Q: How can a small protein cover a helical surface where leucines and alanines lie among charged side chains? That is the problem posed by this site on a Fis family transcriptional regulator from Burkholderiaceae.

The target sequence is: MYYDAETKNGITNVNRSMSQNRKKRPSGNQPRRKPLGKAQLLPHRAAYAREQALTWHLALAAFKAGKGNGSLLAKLAEVLYLAWYLQQAGFGAVERELFLDAERILDGAASGASRDAWIIETADCLSIIRIFDLHEQQLLCAPVFAVHEAQLRVTRFSQSERRAPW

The starting 78-residue minibinder is: MRNRRMNEAMWDALRIVERLKENGPIDDDEAFAFYRAFESFFDNLDGDFSEEELAALFLALVEAVFSYIKRGYRRERQ

Predicted complex (target, then binder):
Amino acid sequence: MYYDAETKNGITNVNRSMSQNRKKRPSGNQPRRKPLGKAQLLPHRAAYAREQALTWHLALAAFKAGKGNGSLLAKLAEVLYLAWYLQQAGFGAVERELFLDAERILDGAASGASRDAWIIETADCLSIIRIFDLHEQQLLCAPVFAVHEAQLRVTRFSQSERRAPW
Amino acid sequence: MRNRRMNEAMWDALRIVERLKENGPIDDDEAFAFYRAFESFFDNLDGDFSEEELAALFLALVEAVFSYIKRGYRRERQ
Repeated sequence: MYYDAETKNGITNVNRSMSQNRKKRPSGNQPRRKPLGKAQLLPHRAAYAREQALTWHLALAAFKAGKGNGSLLAKLAEVLYLAWYLQQAGFGAVERELFLDAERILDGAASGASRDAWIIETADCLSIIRIFDLHEQQLLCAPVFAVHEAQLRVTRFSQSERRAPW
Repeated sequence: MRNRRMNEAMWDALRIVERLKENGPIDDDEAFAFYRAFESFFDNLDGDFSEEELAALFLALVEAVFSYIKRGYRRERQ
């Protein structure tokens, strides 16, 4: 689906096409007959990156207002670790301390979960927003297949006993 | 999932996006992306909100939208 959506859908409804169907393409006995399509070799479209980035900013705003939750926190953590893996793959160049600070901030918000006190202080939001800016640029510059590889690395990390990927 | 007050807040957010599109800061593709982002966000909210809590949340969401747009314009200045 990713492959062929670029051929037909790339000009009109990229958001709907690129975000919905993964995966899969039946390959039968000839996997190479479903090669990486042009869409997989190109970055995500700008509208997709903006949709994702605004979603992250809305989630952060909920934490600023004291109305975060576990689903929103998981989304922010996913962004953090995707940004790390994409930087390790050569996309972006921020200091390691930014990732450490962002993780500490998200861990702090998680510590309030048992009290339903999902809070990120305004001063801490600057570090999180820098991660958002990094990842938005990564979505605009990295090929879609590289983003998918980073997603797989995040999944493997989340299933491991490691506390952080750094 | 959403109650009546939450639906009203979502509709207010969508009206803001529509005004941003009509007044020119964002185009049709950006507006669609913003609609999808708000829909996804409100789909992931749980719990009961007082009027005061929902108003505070809404103001935070509006601030986030305007701040995001403003930072994008700054990065693109020539």

A: It has to bury the nonpolar groups while leaving the charges with partners or water. The binder faces the site with helices 2 and 3. All structures and effects on binding here are computational predictions, not measurements. Each design mutates the best binder so far, called the template, and is compared with it.

Q: Does D29E+R36N+N44E favour or disfavour binding?

A: It is predicted to favour binding, and becomes the template. In helix 2, the longer E29 settles against target A47, while N36 touches target E51 without the arginine's salt bridge. E44 retains a backbone hydrogen bond to target N69, adding a hydrogen bond to target S71 and contact with target L72. The extra reach may help, though no mutation is isolated.

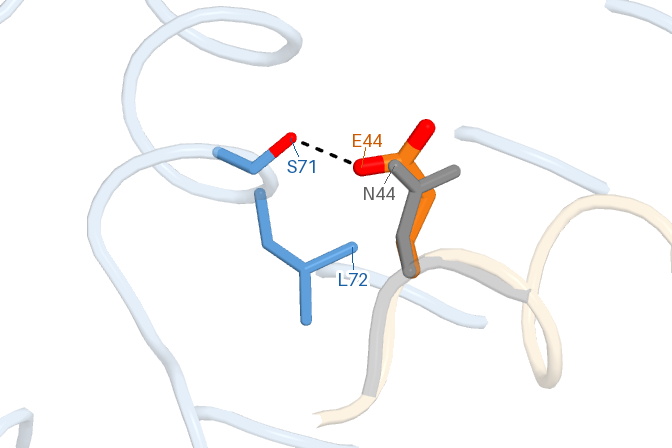
N44E is shown by target S71 and L72, with the old side chain gray, the new one orange and target residues blue. Throughout, dashed lines are the polar contacts of just the one model drawn; only those that persist from model to model count as bonds in the text.

Q: Would swapping the template for A33I+R74A+E76D improve the binder?

A: No, the prediction is a large setback. I33 meets target E51 as alanine did, and binder positions 74 and 76 have no lasting contacts before or after. Elsewhere, binder E29, N36 and F41 lose touch with target A47, E51 and A59, respectively. The bulkier isoleucine may wedge helix 2 away.

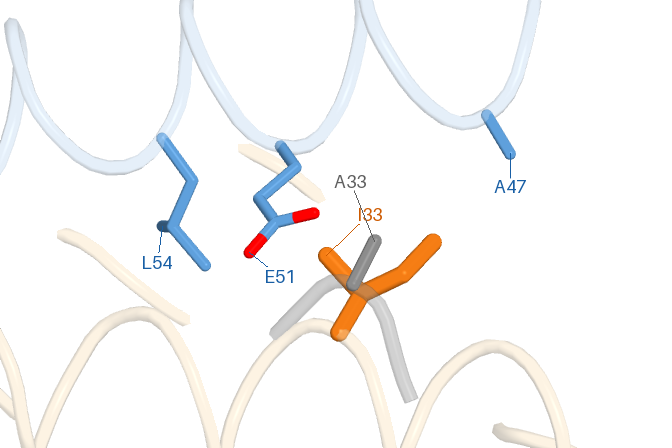
A33I is shown with target A47, E51 and L54.

Q: Following E30Q+F34V+A56V, how does the binder compare with the template?

A: It is predicted to bind far worse. Q30 stays against target R50 but cannot form the salt bridge, and V34 offers target L54 less surface than phenylalanine. Binder position 56 still only grazes target A65. A new contact between binder Y68 and target L54 apparently fails to compensate.

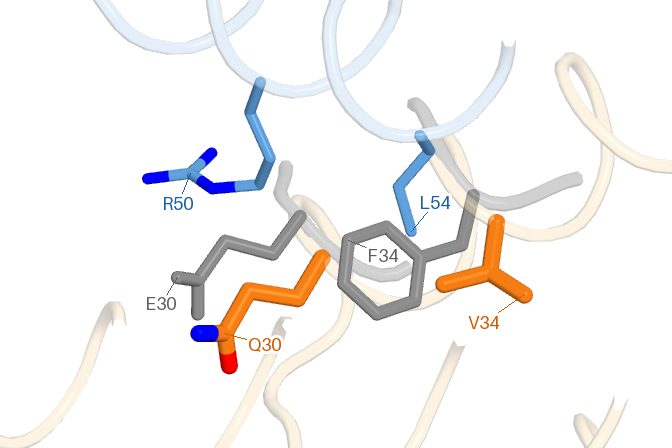
E30Q+F34V is shown with target R50 and L54.

Q: Does N36G+L57H+Y68F make the binder less effective?

A: Yes, far less effective in the prediction, with no reliable placement from which to read new contacts. In the template, N36 touches target E51, L57 covers target A62, and Y68 hydrogen-bonds to target E136. Phenylalanine lacks the necessary hydroxyl, histidine brings polarity to a nonpolar contact, and glycine may loosen helix 2.

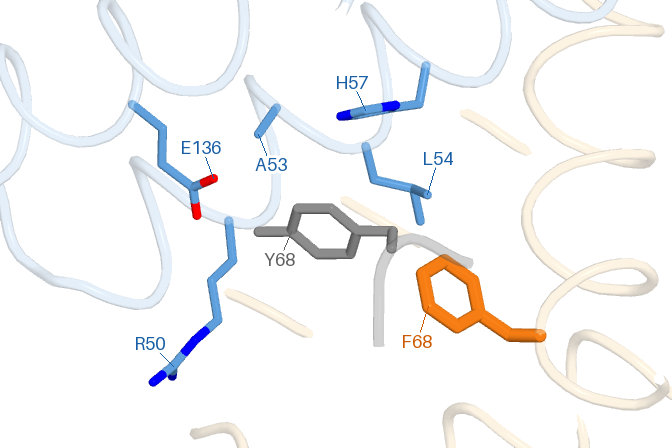
Y68F is laid onto the template's pose beside target R50, A53, L54, H57 and E136.

Q: What is the net effect of F34Y+F38R+A64N?

A: A large predicted loss in binding, and the docking becomes uncertain. Binder F34, F38 and A64 ordinarily rest on target L54, L58 and H57, respectively. All three replacements are more polar, and burying arginine against a leucine could be especially costly.

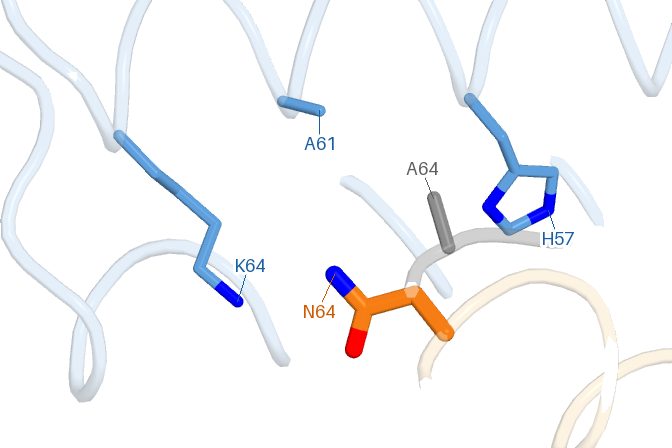
A64N is shown with target H57, A61 and K64.

Q: Could E30D+A60F+L61W boost affinity?

A: No, predicted binding falls sharply, leaving no trustworthy arrangement. Aspartate shortens the side chain that pairs with target R50. Binder A60 and L61 fit against target A61 and L58 in the template, where large rings may find too little room.

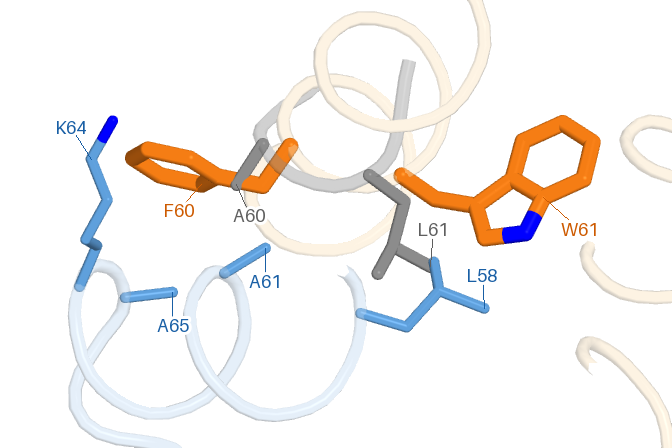
A60F+L61W is shown with target L58, A61, K64 and A65.

Q: Is binding favoured by A37L+F41M+R71T?

A: It is predicted to be strongly disfavoured, and the new contacts are unresolved. Leucine may crowd the spot where binder A37 meets target L54. Methionine replaces a ring lying on target L58, A59, A62 and L72. Threonine removes an arginine that hydrogen-bonds to target H57 and pairs with target D133.

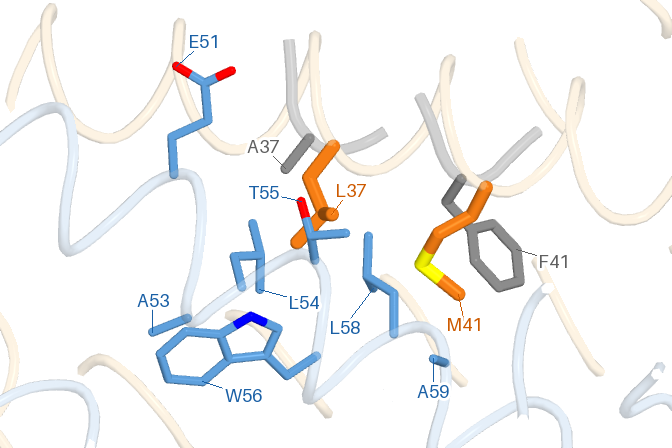
A37L+F41M is laid onto the template's pose near target L54, T55, L58 and A59.

Q: Would F49V+L57I+Y68H be an improvement on the template?

A: No, it is a major computed setback, without a dependable binding geometry. The template's loop residue F49 leans on target K67, and its L57 on target A62, so the beta-branched replacements may fit differently. Histidine probably cannot match Y68's reach across target R50, A53 and H57 to target E136.

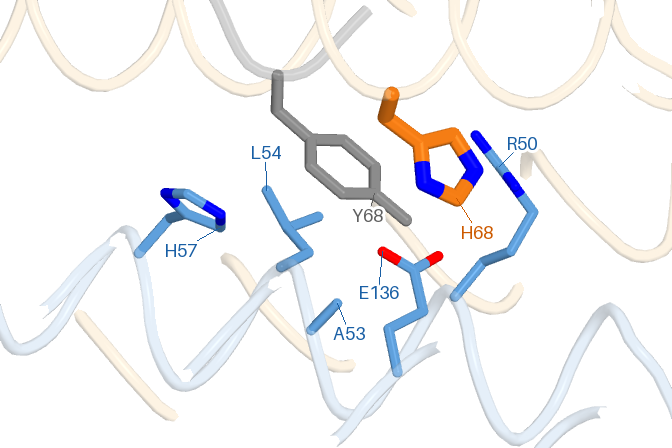
Y68H is shown with target R50, A53, L54, H57 and E136.

Q: How does E30T+F38S+F49M compare with the template?

A: Its modelled binding is much weaker. T30 trades the salt bridge to target R50 for a hydrogen bond, and S38 scarcely reaches target L58, which phenylalanine covered. M49 preserves contact with target K67. Binder Y68 gains target L54, but binder F41 and E44 lose target A59 and L72. Lost charge pairing and burial are plausible causes.

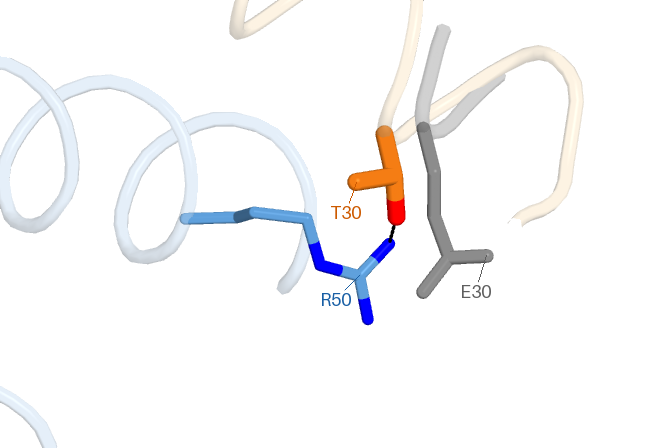
E30T is shown by target R50, with the old binder laid onto the new pose.

Q: Does E22D+F41V+R71K render the binder less effective?

A: Yes, it is expected to bind far less well. Binder position 22, in helix 1, has no stable target contact either way. V41 keeps target L58 and exchanges target A59, A62 and L72 for target T55. K71 still pairs with target D133 but drops the hydrogen bond to target H57, while binder E29 gains a salt bridge to target R45. These contacts do not single out a cause.

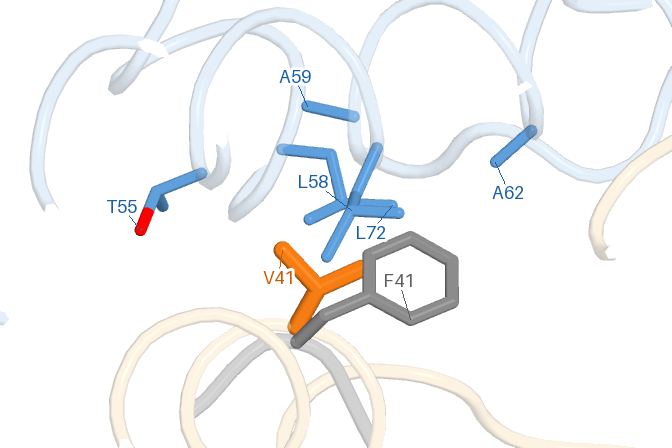
F41V is shown with target T55, L58, A59, A62 and L72.

Q: What is the net result of N36R+A37Y+Y68E?

A: A heavy predicted loss, with the binder's position left in doubt. R36 restores the starting residue beside target E51. Tyrosine may be too large where A37 meets target L54. E68 removes the aromatic ring and could repel target E136, the tyrosine's hydrogen-bond partner.

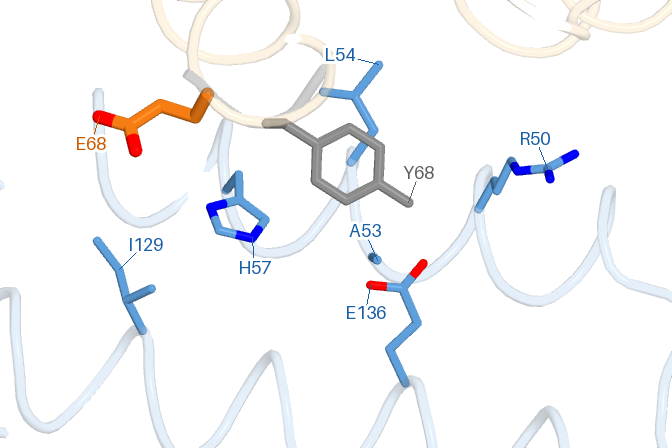
Y68E is laid onto the template's pose near target R50, H57, I129 and E136.

Q: Could N36L+E44D+R71D strengthen binding?

A: No, it is predicted to weaken it greatly. L36 still touches target E51. D44 keeps its contacts with target N69 and L72, touches target S71 without the hydrogen bond, and gains a salt bridge to target K75. Binder E29 also pairs with target R45. However, D71 loses both target H57 and D133, and putting an acid near that aspartate may outweigh the gains.

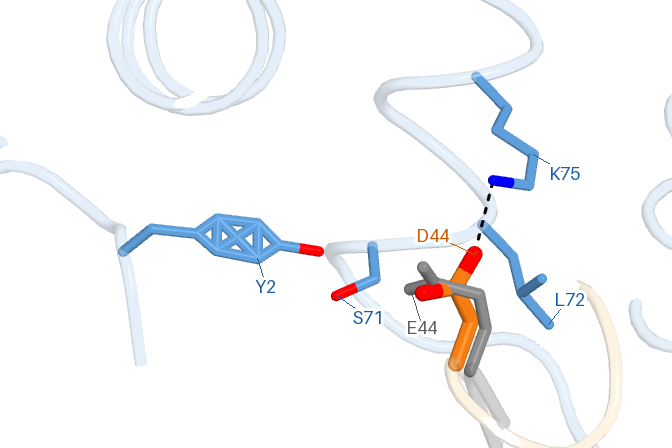
E44D is shown with target Y2, S71, L72 and K75.

Q: Does F41W+L57Q+E63V work for or against binding?

A: Strongly against, according to the prediction, and no convincing complex emerges. Tryptophan may overfill F41's space around target L58 and A62, while glutamine puts an amide where L57 covers that same alanine. Binder E63 only brushes target K64 in the template, so its role is unclear.

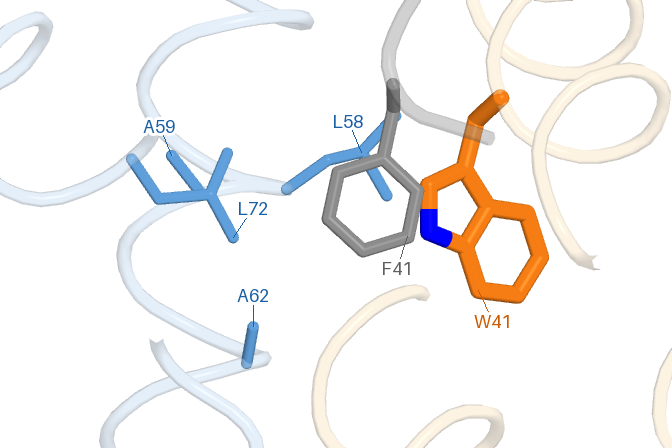
F41W is shown with target L58, A59, A62 and L72.

Q: Would moving to F34V+F38Q+R75N improve matters?

A: No, it is a severe predicted setback, too uncertain in structure to assign contacts. It removes the phenylalanines covering target L54 and L58, along with the arginine paired with target E136. Both hydrophobic burial and charge attraction probably suffer.

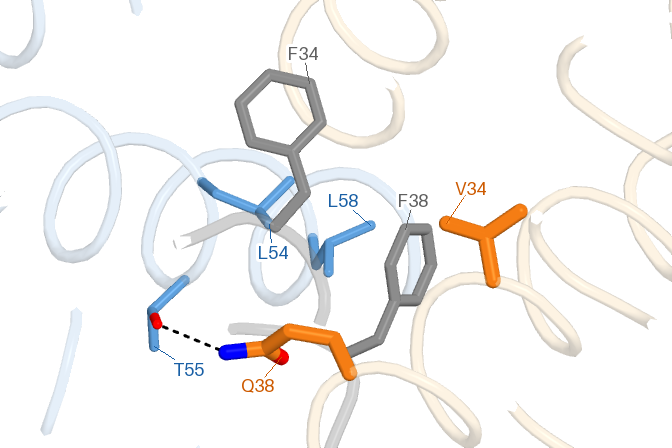
F34V+F38Q is shown with target L54, T55 and L58.

Q: After E44W+E53Y+R75H, where does the binder stand against the template?

A: It is predicted to bind worse. W44 lies against target T55, L72 and K75 but gives up the hydrogen bonds to target N69 and S71. Y53 replaces the salt bridge to target K67 with a hydrogen bond to its backbone, and binder F49 loses that lysine. H75 no longer engages target E136. Added aromatic surface seems not to repay the lost polar interactions.

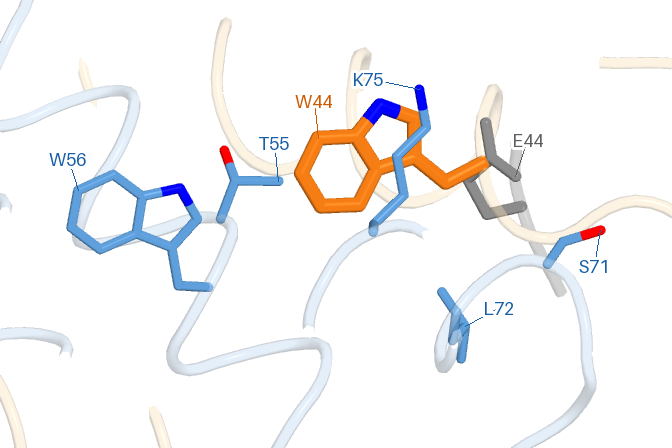
E44W is shown with target T55, W56, S71, L72 and K75.

Q: Is the binder less effective with E44P+L61V+Y68K?

A: Yes, computed binding is far poorer, and its orientation is unsettled. Proline may distort helix 2 where E44 meets target N69 and S71. Valine has less reach than L61 toward target L58. Lysine could in principle pair with target E136, but lacks Y68's broad ring.

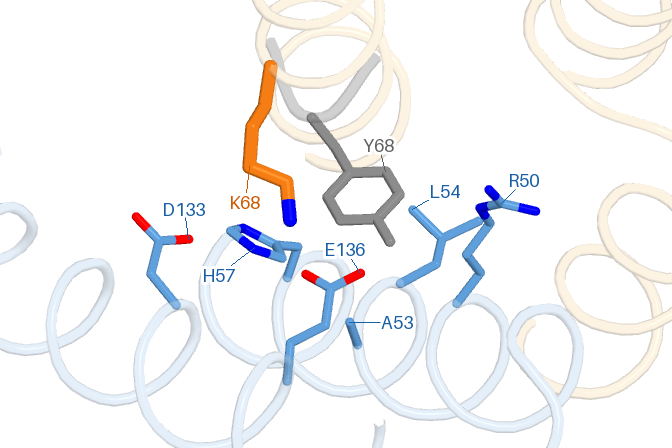
Y68K is laid onto the template's pose near target R50, H57, D133 and E136.

Q: What does F41V+F49M+V65T do to binding overall?

A: It gives a predicted net gain, and becomes the template. V41 again sits on target T55 and L58, releasing target A59, A62 and L72. M49 takes over the contact with target K67. In helix 3, T65 rests on target L54, whereas valine only skimmed target L54 and L58. Binder E29 gains a salt bridge to target R45, binder S40 a hydrogen bond to target K75, and binder E44 closer contact with target S71.

The helices may seat better with this combination. F41V and F49M each also occur in a much poorer design, so neither guarantees a gain, and V65T is not isolated.

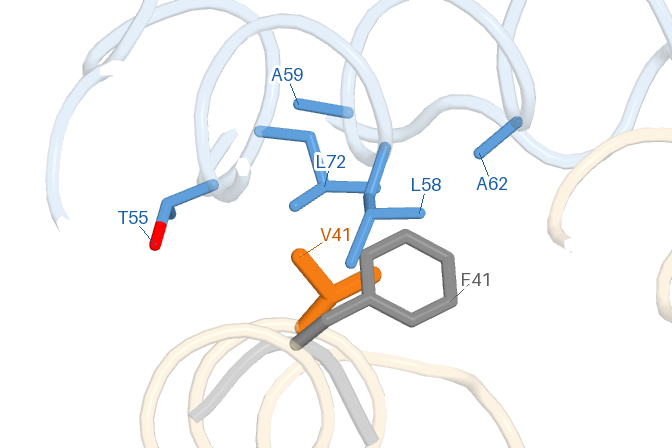
F41V is shown among target T55, L58, A59, A62 and L72.

Q: Could A33S+F34W+R75K raise affinity?

A: No, predicted binding drops steeply. S33 keeps contact with target E51 and adds a hydrogen bond to the backbone of target A47, while W34 stays on target L54. The binder's new K75 merely grazes target Q137, losing arginine's salt bridges to target D133 and E136. That is the clearest loss, although the other mutations may contribute.

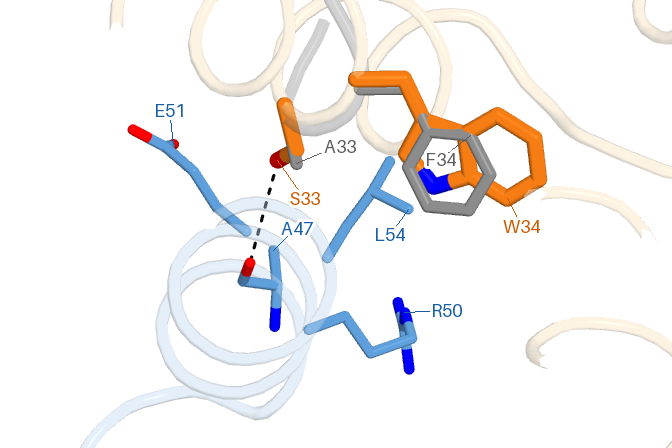
A33S+F34W is shown with target A47, R50, E51 and L54.

Q: Which design comes out best overall?

A: The one carrying D29E+R36N+F41V+N44E+F49M+V65T. It is predicted to bind better than the start, with a confidently modelled interface.

Its sequence is: MRNRRMNEAMWDALRIVERLKENGPIDDEEAFAFYNAFESVFDELDGDMSEEELAALFLALVEATFSYIKRGYRRERQ

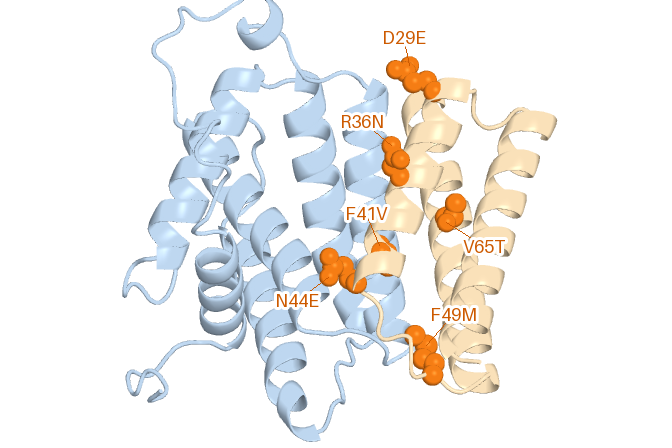
The whole final complex is shown with the target pale blue, the binder pale orange and side chains that differ from the start as orange spheres.

Q: What does this target want from a binder?

A: The predictions favour a closely fitted, mostly nonpolar centre. Binder F34, A37, F38, V41, L61 and T65 cover target L54, T55 and L58, while binder L57 covers target A62 and A65. Tyrosine suits binder position 68, offering a ring for packing and a hydroxyl for target E136.

Around that centre, they favour complementary charges: binder E29, E30 and E53 opposite target R45, R50 and K67, and binder R71 and R75 at the acidic patch of target D133 and E136. Binder N36, S40 and E44 supply hydrogen bonds, and binder M49 lies along target K67.

They disfavour designs that enlarge binder A33, A37 or A60, put polar residues at binder positions 38 or 57, or replace binder E30, Y68, R71 or R75, even conservatively. Because the mutations come in groups, each of these preferences remains an inference.